The starting design is a helical minibinder of 64 residues, modelled against a heme-binding protein from Entelegynae, a group of spiders. The structures here are computed, and every effect on binding is a prediction drawn from them, not a measurement.

Target sequence: MKLLIAVVALFVVGEACERHGAKCPDYIVVQSKEGYEVREYPSIVWVSVSGNGKSKSDVSRKLIKQLYSYLGGANDKGLALDMMVPVRTKKVVNEGYNTYTMAVALKPEDSEHPPTPDNALLSVNREPPTTYIVRSFDGYARQDSIWDEHATALKTVLPPSEAANTSFYYMSVYDSPWRETDRLNEVWMEKA

Starting design: MSKELKNVESKLFSYSIDDYMAKKLKGIKIGSPEFKEKVKKFFNDEEAQQEFLDDYYDKEFDDD

Computed backbone of the complex, before any changes:
Amino acid sequence: MKLLIAVVALFVVGEACERHGAKCPDYIVVQSKEGYEVREYPSIVWVSVSGNGKSKSDVSRKLIKQLYSYLGGANDKGLALDMMVPVRTKKVVNEGYNTYTMAVALKPEDSEHPPTPDNALLSVNREPPTTYIVRSFDGYARQDSIWDEHATALKTVLPPSEAANTSFYYMSVYDSPWRETDRLNEVWMEKA
Amino acid sequence: MSKELKNVESKLFSYSIDDYMAKKLKGIKIGSPEFKEKVKKFFNDEEAQQEFLDDYYDKEFDDD
Repeated sequence: MKLLIAVVALFVVGEACERHGAKCPDYIVVQSKEGYEVREYPSIVWVSVSGNGKSKSDVSRKLIKQLYSYLGGANDKGLALDMMVPVRTKKVVNEGYNTYTMAVALKPEDSEHPPTPDNALLSVNREPPTTYIVRSFDGYARQDSIWDEHATALKTVLPPSEAANTSFYYMSVYDSPWRETDRLNEVWMEKA
Repeated sequence: MSKELKNVESKLFSYSIDDYMAKKLKGIKIGSPEFKEKVKKFFNDEEAQQEFLDDYYDKEFDDD
């Protein structure tokens, strides 16, 4: 009985996040409500790079190329690393421009001693265990207006007991540009 | 060989290549023997790999 419970807990807790063959960070669902899900993520190592622009599309090509160069071997170990999904972009609204920080997670096996980027503009940071409030939606989301609409929808449905940090939000894209159906996009907000 | 082309040979783009090839190879079932053979040929064709990279960045980051 106790061994069976432990095995069941390992399978439930250890279920691998995977989307159409790509790995994603594991998490625990704390609550699942209409319009959002509360997730507990473990400590994750993120490789990130920032840029300023009026829209996500102004910066995204430059940011992702820098991340891909690191994953492909532009690091102090010359290692090619597997990429996880999502590509997560933090949006901070400023006076006259937005700051976008694009990040990809490293797999646990690459996170013990992550390679140092050759590119000094990249940061490798271990995020502590964090609770996120997440709204999912389908389709393509290339325009900031689509992301802002979903971020507003998330804020609108949150009860007072689910306080979120609304000073910024994350845009998470899971799918290749050629997947036209069954697409996953997510707005993430940190739980306060 | 460009750094980006070497990245296609790694697992970096593995999640995207199947979708790309499915679109390119209209009507061939993903995972079929024919599909797998064409994907194998893709990995031996640097020109096709460069077209993939060009298309990836154009499609992923097109505005509007």

The binder lies mainly with its second and fourth helices against a target helix and several neighbouring loops. Along the target helix, binder Leu12, Phe13, Tyr56 and Tyr57 gather around Tyr68, while binder Phe61 rests on Ser60, Arg61 and Ile64. In one target loop, Trp178 is surrounded by binder Asp19, Tyr20, Phe52, Asp55, Tyr56 and Lys59. Salt bridges join binder Asp19, Lys23 and Asp58 to target Arg179, Glu180 and Arg61, respectively.

Each trial mutates the binder and is compared with the working design, the best one up to that point.

## Trial 1: Ser16Phe and Asp19Glu

Ser16Phe and Asp19Glu, both in the second helix, give a better predicted binder and enter the working design. Ser16 only grazes target Ser176 and Trp178, whereas the phenylalanine ring lies against Asp175 and Ser176. Glu19 keeps the aspartate's hydrogen bond to target Ser176 and its salt bridge with Arg179, but no longer touches Trp178. Elsewhere, binder Lys59 gains a backbone hydrogen bond to target Arg142, and binder Leu12 and Tyr15 give up some packing. Fuller coverage of the loop by the ring may help, though the two mutations cannot be credited separately.

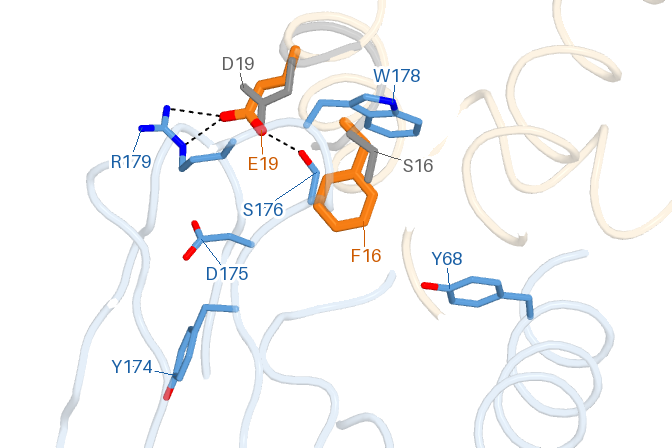
Ser16Phe and Asp19Glu beside target Asp175, Ser176, Trp178 and Arg179, with old side chains in gray, new ones in orange and target residues in blue. Dashes in these pictures mark polar contacts in a single prediction; the discussion ignores those that don't recur across predictions.

## Trial 2: Tyr56Phe

With Tyr56Phe, in the fourth helix, the design is a far poorer predicted binder, and the tyrosine stays. Tyr56 spans two parts of the site, hydrogen bonding to target Tyr68 and packing against Tyr68, Pro177 and Trp178. Phenylalanine lacks only the hydroxyl, which suggests that this group matters. The variant cannot be placed reliably on the target, so its contacts are unknown.

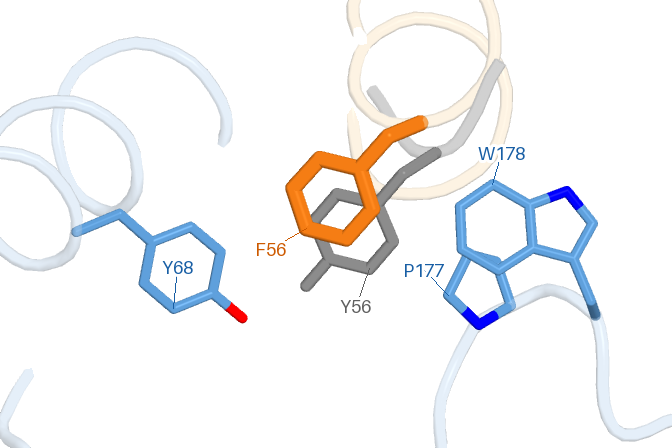
Tyr56Phe with target Tyr68, Pro177 and Trp178.

## Trial 3: Asn7Leu

Asn7Leu, in the first helix, is superior by the score and is carried forward. The asparagine touches only target Gly72, while leucine also reaches Tyr68 and Leu71. An aromatic ring and an aliphatic side chain make a hydrophobic patch, which plausibly suits leucine better than a polar amide.

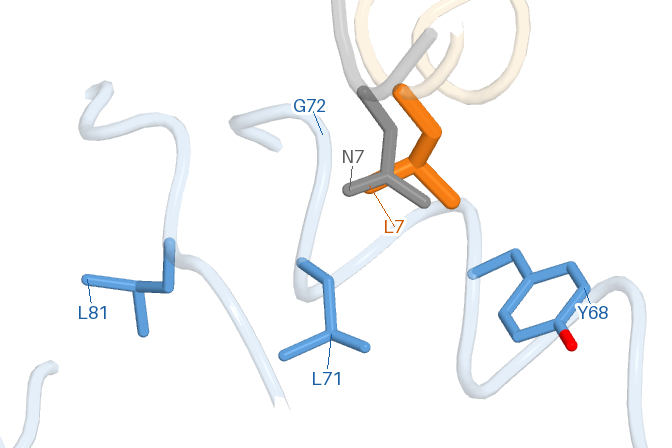
Asn7Leu with target Tyr68, Leu71, Gly72 and Leu81.

## Trial 4: Lys11Pro and Leu12Pro

Placing Lys11Pro and Leu12Pro at the start of the second helix makes a much poorer predicted binder, and neither is kept. The prolines still touch target Asp82 and Met83, respectively, and replacing Lys11 removes a positive charge near target Lys107. However, the backbone hydrogen bond from binder residue 12 to target Asp82 disappears, as does the contact of binder Tyr57 with target Lys65. Proline has no backbone NH to donate, and two in a row may distort the helix.

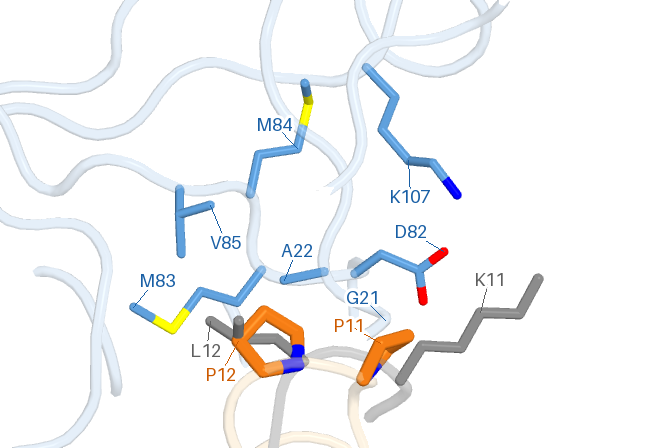
Lys11Pro and Leu12Pro with target Asp82, Met83, Val85 and Lys107.

## Trial 5: Tyr57Phe

Tyr57Phe, in the fourth helix, is inferior by the score and is dropped. Both rings pack against target Arg61, Ile64, Lys65 and Tyr68, so the local contacts do not explain the result. Farther off, binder Leu7 loses target Gly72 and binder Lys11 loses target Asp82, which may reflect a small shift in how the binder sits.

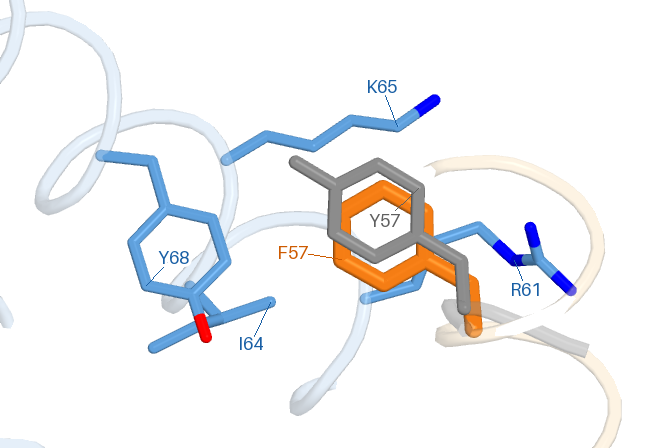
Tyr57Phe with target Arg61, Ile64, Lys65 and Tyr68.

## Trial 6: Lys23Arg and Lys59Ile

Combining Lys23Arg in the second helix with Lys59Ile in the fourth yields a poorer predicted binder, so both lysines remain. Arg23 preserves the salt bridge with target Glu180. Ile59 preserves the backbone hydrogen bond to target Arg142 and the packing on Pro177 and Trp178. The differences lie elsewhere: binder Asp55 loses its hydrogen bond and packing with target Trp178, and binder Lys11 leaves target Asp82, although binder Leu12 picks up target Val85. The looser hold on Trp178 could be the cost, but either mutation might be responsible.

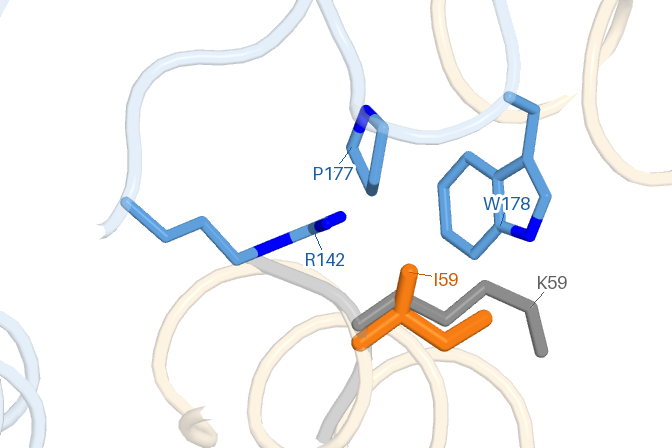
Lys59Ile with target Arg142, Pro177 and Trp178.

## Trial 7: Val8Leu and Tyr15Asn

The pair Val8Leu and Tyr15Asn is superior by the score, and the working design takes both. Position 8, in the first helix, has no lasting contact with the target as either residue. In the second helix, Tyr15 by now rests only against target His20, while Asn15 hydrogen bonds to the backbone of His20 and Gly21 and packs on Gly21. A small amide is well suited to pairing with exposed loop backbone, though Leu8 could also contribute from within the binder. Binder Asp63 gains a contact with target Ser57, while binder Leu7 and Lys11 lose theirs with target Gly72 and Asp82.

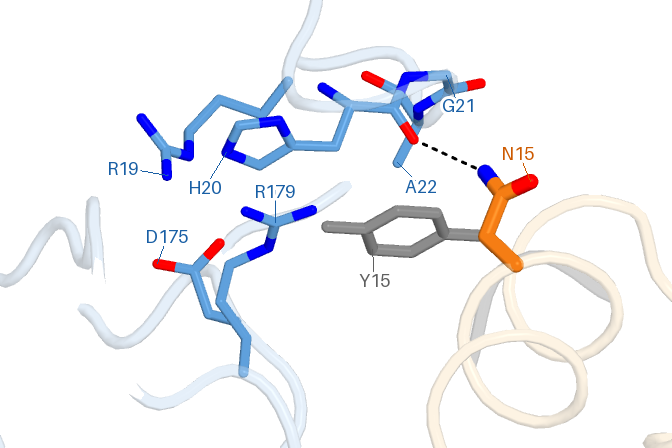
Tyr15Asn with target Arg19, His20, Gly21 and Ala22.

## Trial 8: Glu60Trp

A poorer predicted binder results from Glu60Trp, in the fourth helix, and the glutamate is retained. Glu60 lies against target Pro177, whereas the tryptophan lies against Val173 instead. Binder Lys3 also loses target Ser69, and binder Asp63 loses target Ser57. The bulky ring seems to trade contacts without adding to the interface.

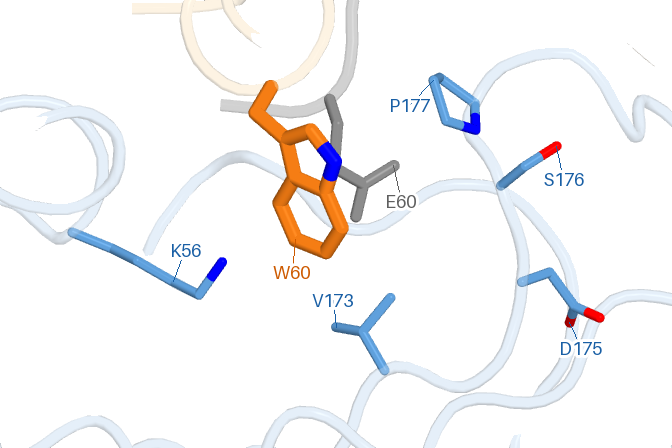
Glu60Trp with target Val173, Asp175, Ser176 and Pro177.

## Trial 9: Lys11Ile and Tyr57Phe

Lys11Ile together with Tyr57Phe is far inferior by the score, and the working design is unchanged. Lys11 only brushes target Gly21 and Asp82, while Tyr57 is well seated on target Arg61, Ile64, Lys65 and Tyr68. The variant has no dependable binding pose from which to read new contacts. Tyr57Phe alone costs less in trial 5, so Ile11 may add to the loss, but that comparison involves an earlier working design.

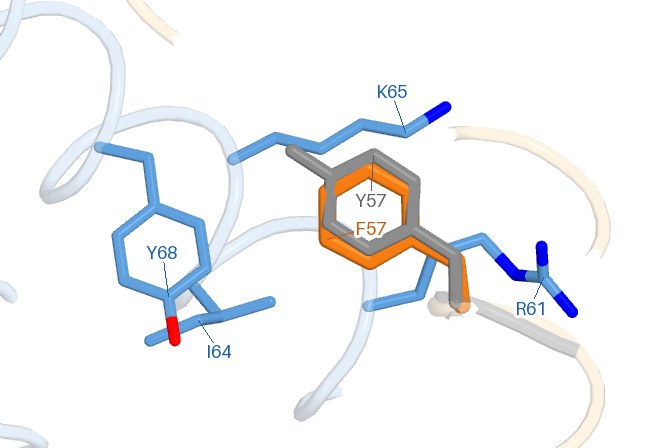
Tyr57Phe among target Arg61, Ile64, Lys65 and Tyr68.

## Trial 10: Lys59His

Lys59His leaves the design a poorer predicted binder and is set aside. Histidine keeps the backbone hydrogen bond to target Arg142 and the contact with Pro177, but loses the lysine's packing on Trp178. Binder Asp55 also loses its hydrogen bond to Trp178, as it does in the variant carrying Ile59. The long, flexible lysine may be better at lying along this loop while letting Asp55 stay in place.

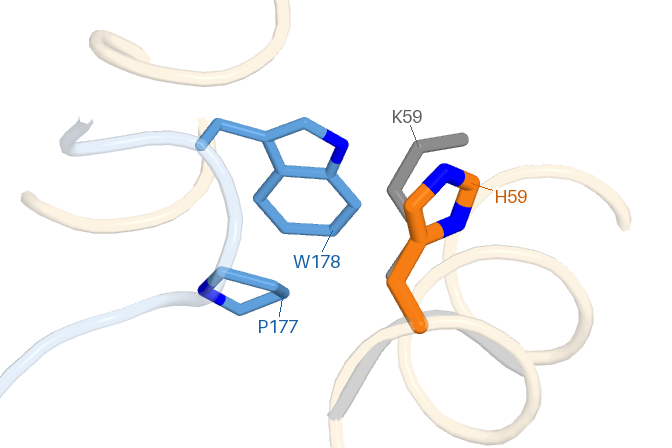
Lys59His with target Pro177 and Trp178.

## Trial 11: Leu7Asn

Restoring the original residue with Leu7Asn is inferior by the score, so leucine stays. Leu7 packs on target Tyr68 and Leu71, while the asparagine touches Leu71 and Gly72 and misses the tyrosine. Binder Leu12 gains a contact with target Leu71, apparently without making up the difference. This agrees with trial 3 in pointing to a hydrophobic side chain that reaches Tyr68.

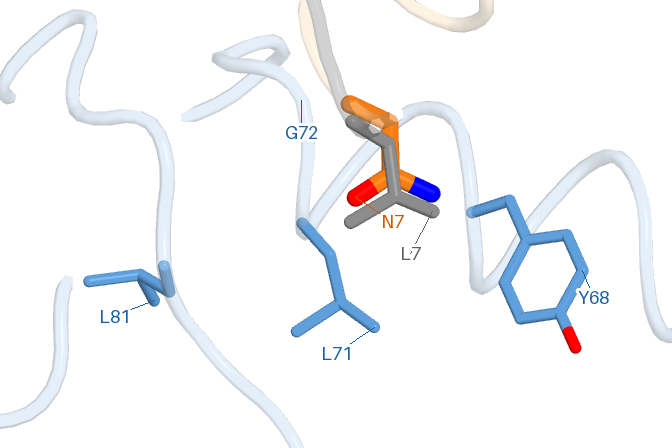
Leu7Asn with target Tyr68, Leu71, Gly72 and Leu81.

## Trial 12: Lys3Asn and Phe13Tyr

Lys3Asn in the first helix and Phe13Tyr in the second make a poorer predicted binder, and neither is adopted. Asn3 touches the same target residues as the lysine: Ser69, Gly72, Gly73 and Ala74. Tyr13 keeps the contact with target Tyr68 and adds Met83, while binder Asp63 loses target Ser57. A hydroxyl may be unwelcome beside these largely nonpolar side chains, but the contacts give no clear cause.

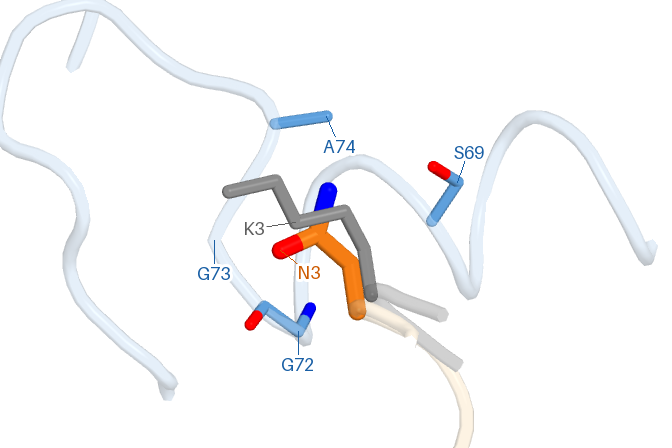
Lys3Asn with target Ser69, Gly72, Gly73 and Ala74.

## Trial 13: Phe13Leu and Glu19Tyr

With Phe13Leu and Glu19Tyr, the design is far inferior by the score, and both are discarded. In the working design, Phe13 packs on target Tyr68, and Glu19 hydrogen bonds to target Ser176 and pairs with Arg179. The variant's position on the target is uncertain. Leucine removes an aromatic ring and tyrosine cannot form the salt bridge, so either change could account for the drop.

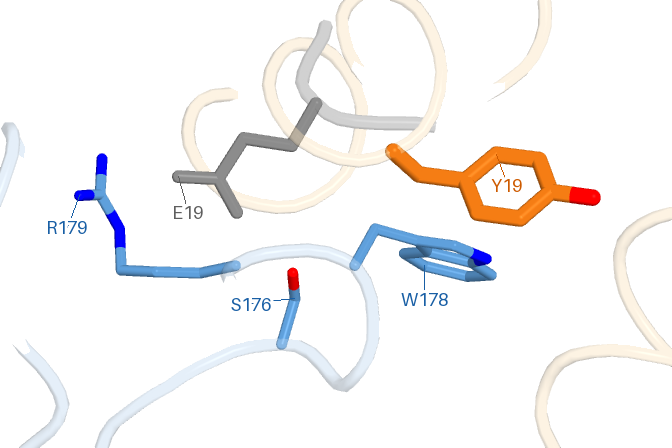
Glu19Tyr, laid onto the earlier design's pose, with target Ser176, Trp178 and Arg179.

## Trial 14: Glu4Asp and Leu7Glu

Glu4Asp and Leu7Glu, both in the first helix, produce a far poorer predicted binder and go no further. Glu4 makes only glancing contact with target Lys65, Tyr68 and Ser69, while Leu7 covers target Tyr68 and Leu71. No reliable pose emerges for the variant. A charge on that hydrophobic patch is the likelier problem, given the other results at position 7, though the shorter Asp4 may contribute.

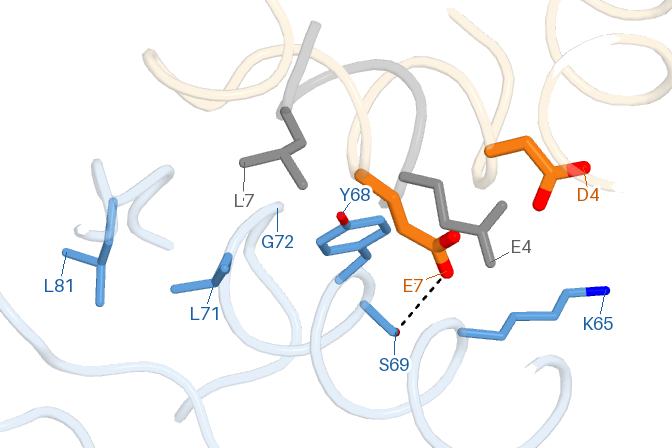
Glu4Asp and Leu7Glu with target Lys65, Tyr68, Ser69 and Leu71.

## Trial 15: Phe16Asp and Glu19Leu

The variant with Phe16Asp and Glu19Leu is a much poorer predicted binder and is not kept. Phe16 lies on target Asp175 and Ser176, and Glu19 makes its polar links to target Ser176 and Arg179. The new contacts are unknown because the variant does not settle convincingly on the target. Asp16 would bring a like charge near target Asp175, and Leu19 can supply neither the hydrogen bond nor the salt bridge. Either could be costly.

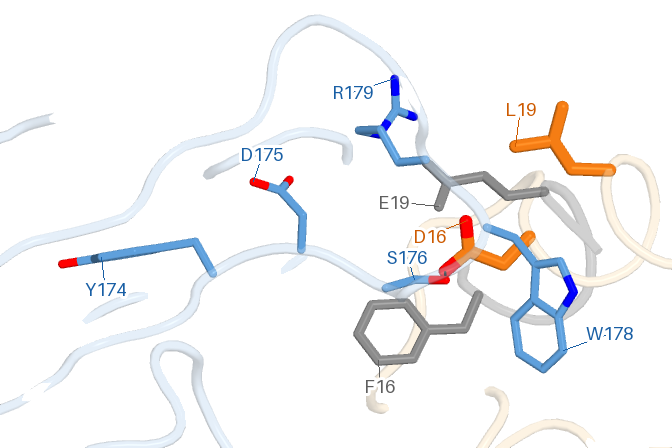
Phe16Asp and Glu19Leu with target Asp175, Ser176, Trp178 and Arg179.

## Trial 16: Tyr56Phe

Tried on the current working design, Tyr56Phe is again far inferior by the score, and Tyr56 remains. This time the contacts can be read. Phenylalanine keeps the packing on target Tyr68, Pro177 and Trp178, and only the hydrogen bond to Tyr68 is missing. That strengthens the inference that the hydroxyl helps anchor the interface.

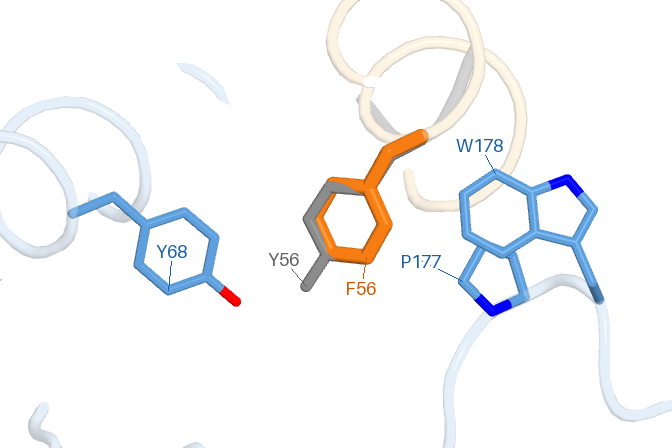
Tyr56Phe beside target Tyr68, Pro177 and Trp178.

## Trial 17: Asp55Ala

Asp55Ala, in the fourth helix, gives a poorer predicted binder and is left out. The aspartate packs against target Trp178 and hydrogen bonds to it, while alanine hardly reaches it. Binder Glu60 gains a backbone hydrogen bond to target Arg142, but binder Asp62 loses its salt bridge with target Arg61, and binder Lys3 and Asp63 lose contacts too. Together with trials 6 and 10, this suggests that Trp178 benefits from a polar partner here.

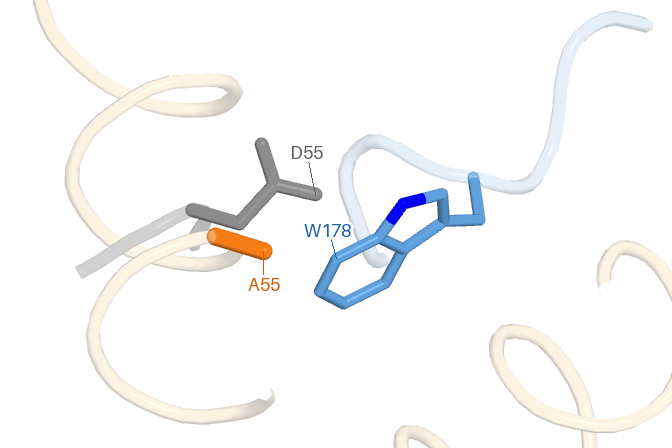
Asp55Ala with target Trp178.

## Trial 18: Lys3Asp

Lys3Asp makes a better predicted binder and joins the working design. Aspartate keeps the lysine's contacts with target Ser69, Gly72 and Ala74 and loses Gly73, which does not explain the gain. Charge may matter, since an acidic residue often stabilizes the start of a helix. In the resulting model, neighbouring binder Glu4 also forms a salt bridge with target Lys65.

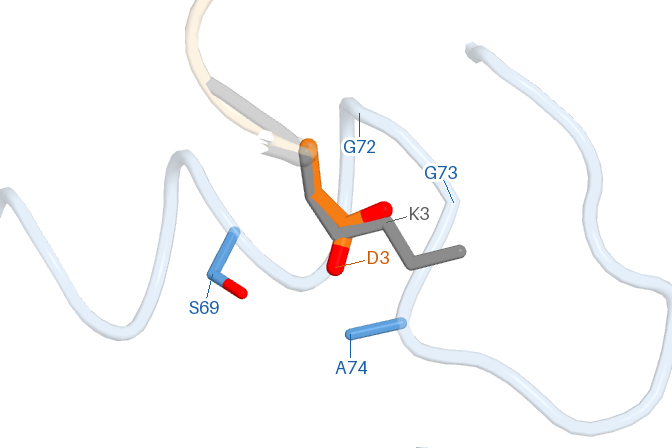
Lys3Asp with target Ser69, Gly72, Gly73 and Ala74.

## The resulting design

The best design overall comes from trial 18 and carries Lys3Asp, Asn7Leu, Val8Leu, Tyr15Asn, Ser16Phe and Asp19Glu. It is a far better predicted binder than the starting design, and its interface is modelled with confidence.

Final design: MSDELKLLESKLFSNFIDEYMAKKLKGIKIGSPEFKEKVKKFFNDEEAQQEFLDDYYDKEFDDD

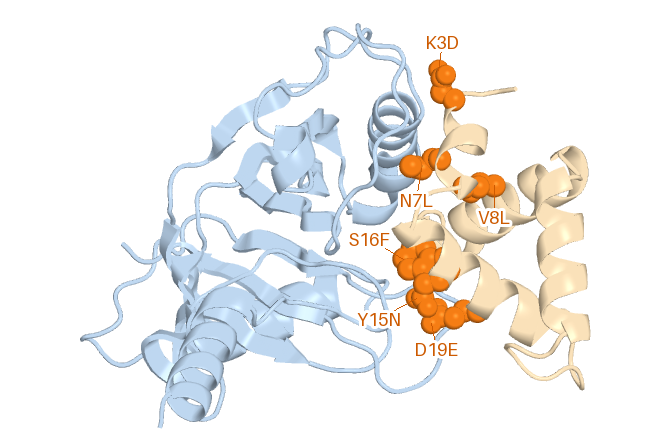
The whole final complex, with the target in pale blue, the binder in pale orange and the side chains that differ from the start as orange spheres.

## What this target wants

The predictions favor a binder that holds both the target's Tyr68 helix and its Trp178 loop. Binder position 56 links the two and needs tyrosine's hydroxyl as well as its ring. On the helix side, the favored binder residues are a hydrophobic leucine at 7, tyrosine over phenylalanine at 57, and aspartate over lysine at 3. On the loop side, they are a hydrogen-bonding aspartate at 55, lysine at 59, and glutamate over tryptophan at 60.

Support from paired mutations is less certain. It points to binder Phe13 against target Tyr68, a small amide at 15 for the backbone of target His20, an aromatic ring at 16 over target Asp175 and Ser176, and an acid at 19 for target Ser176 and Arg179. Binder Tyr20 and Phe52 also pack on target Trp178, and binder Phe61 on the target helix, but these positions are untested.

The predictions disfavor polar or charged residues at binder position 7, prolines at 11 and 12, and variants that lose the acid at 19 or the hydrogen bond from 55 to target Trp178. Above all, they argue against removing the hydroxyl of binder Tyr56, even when the ring's packing is preserved.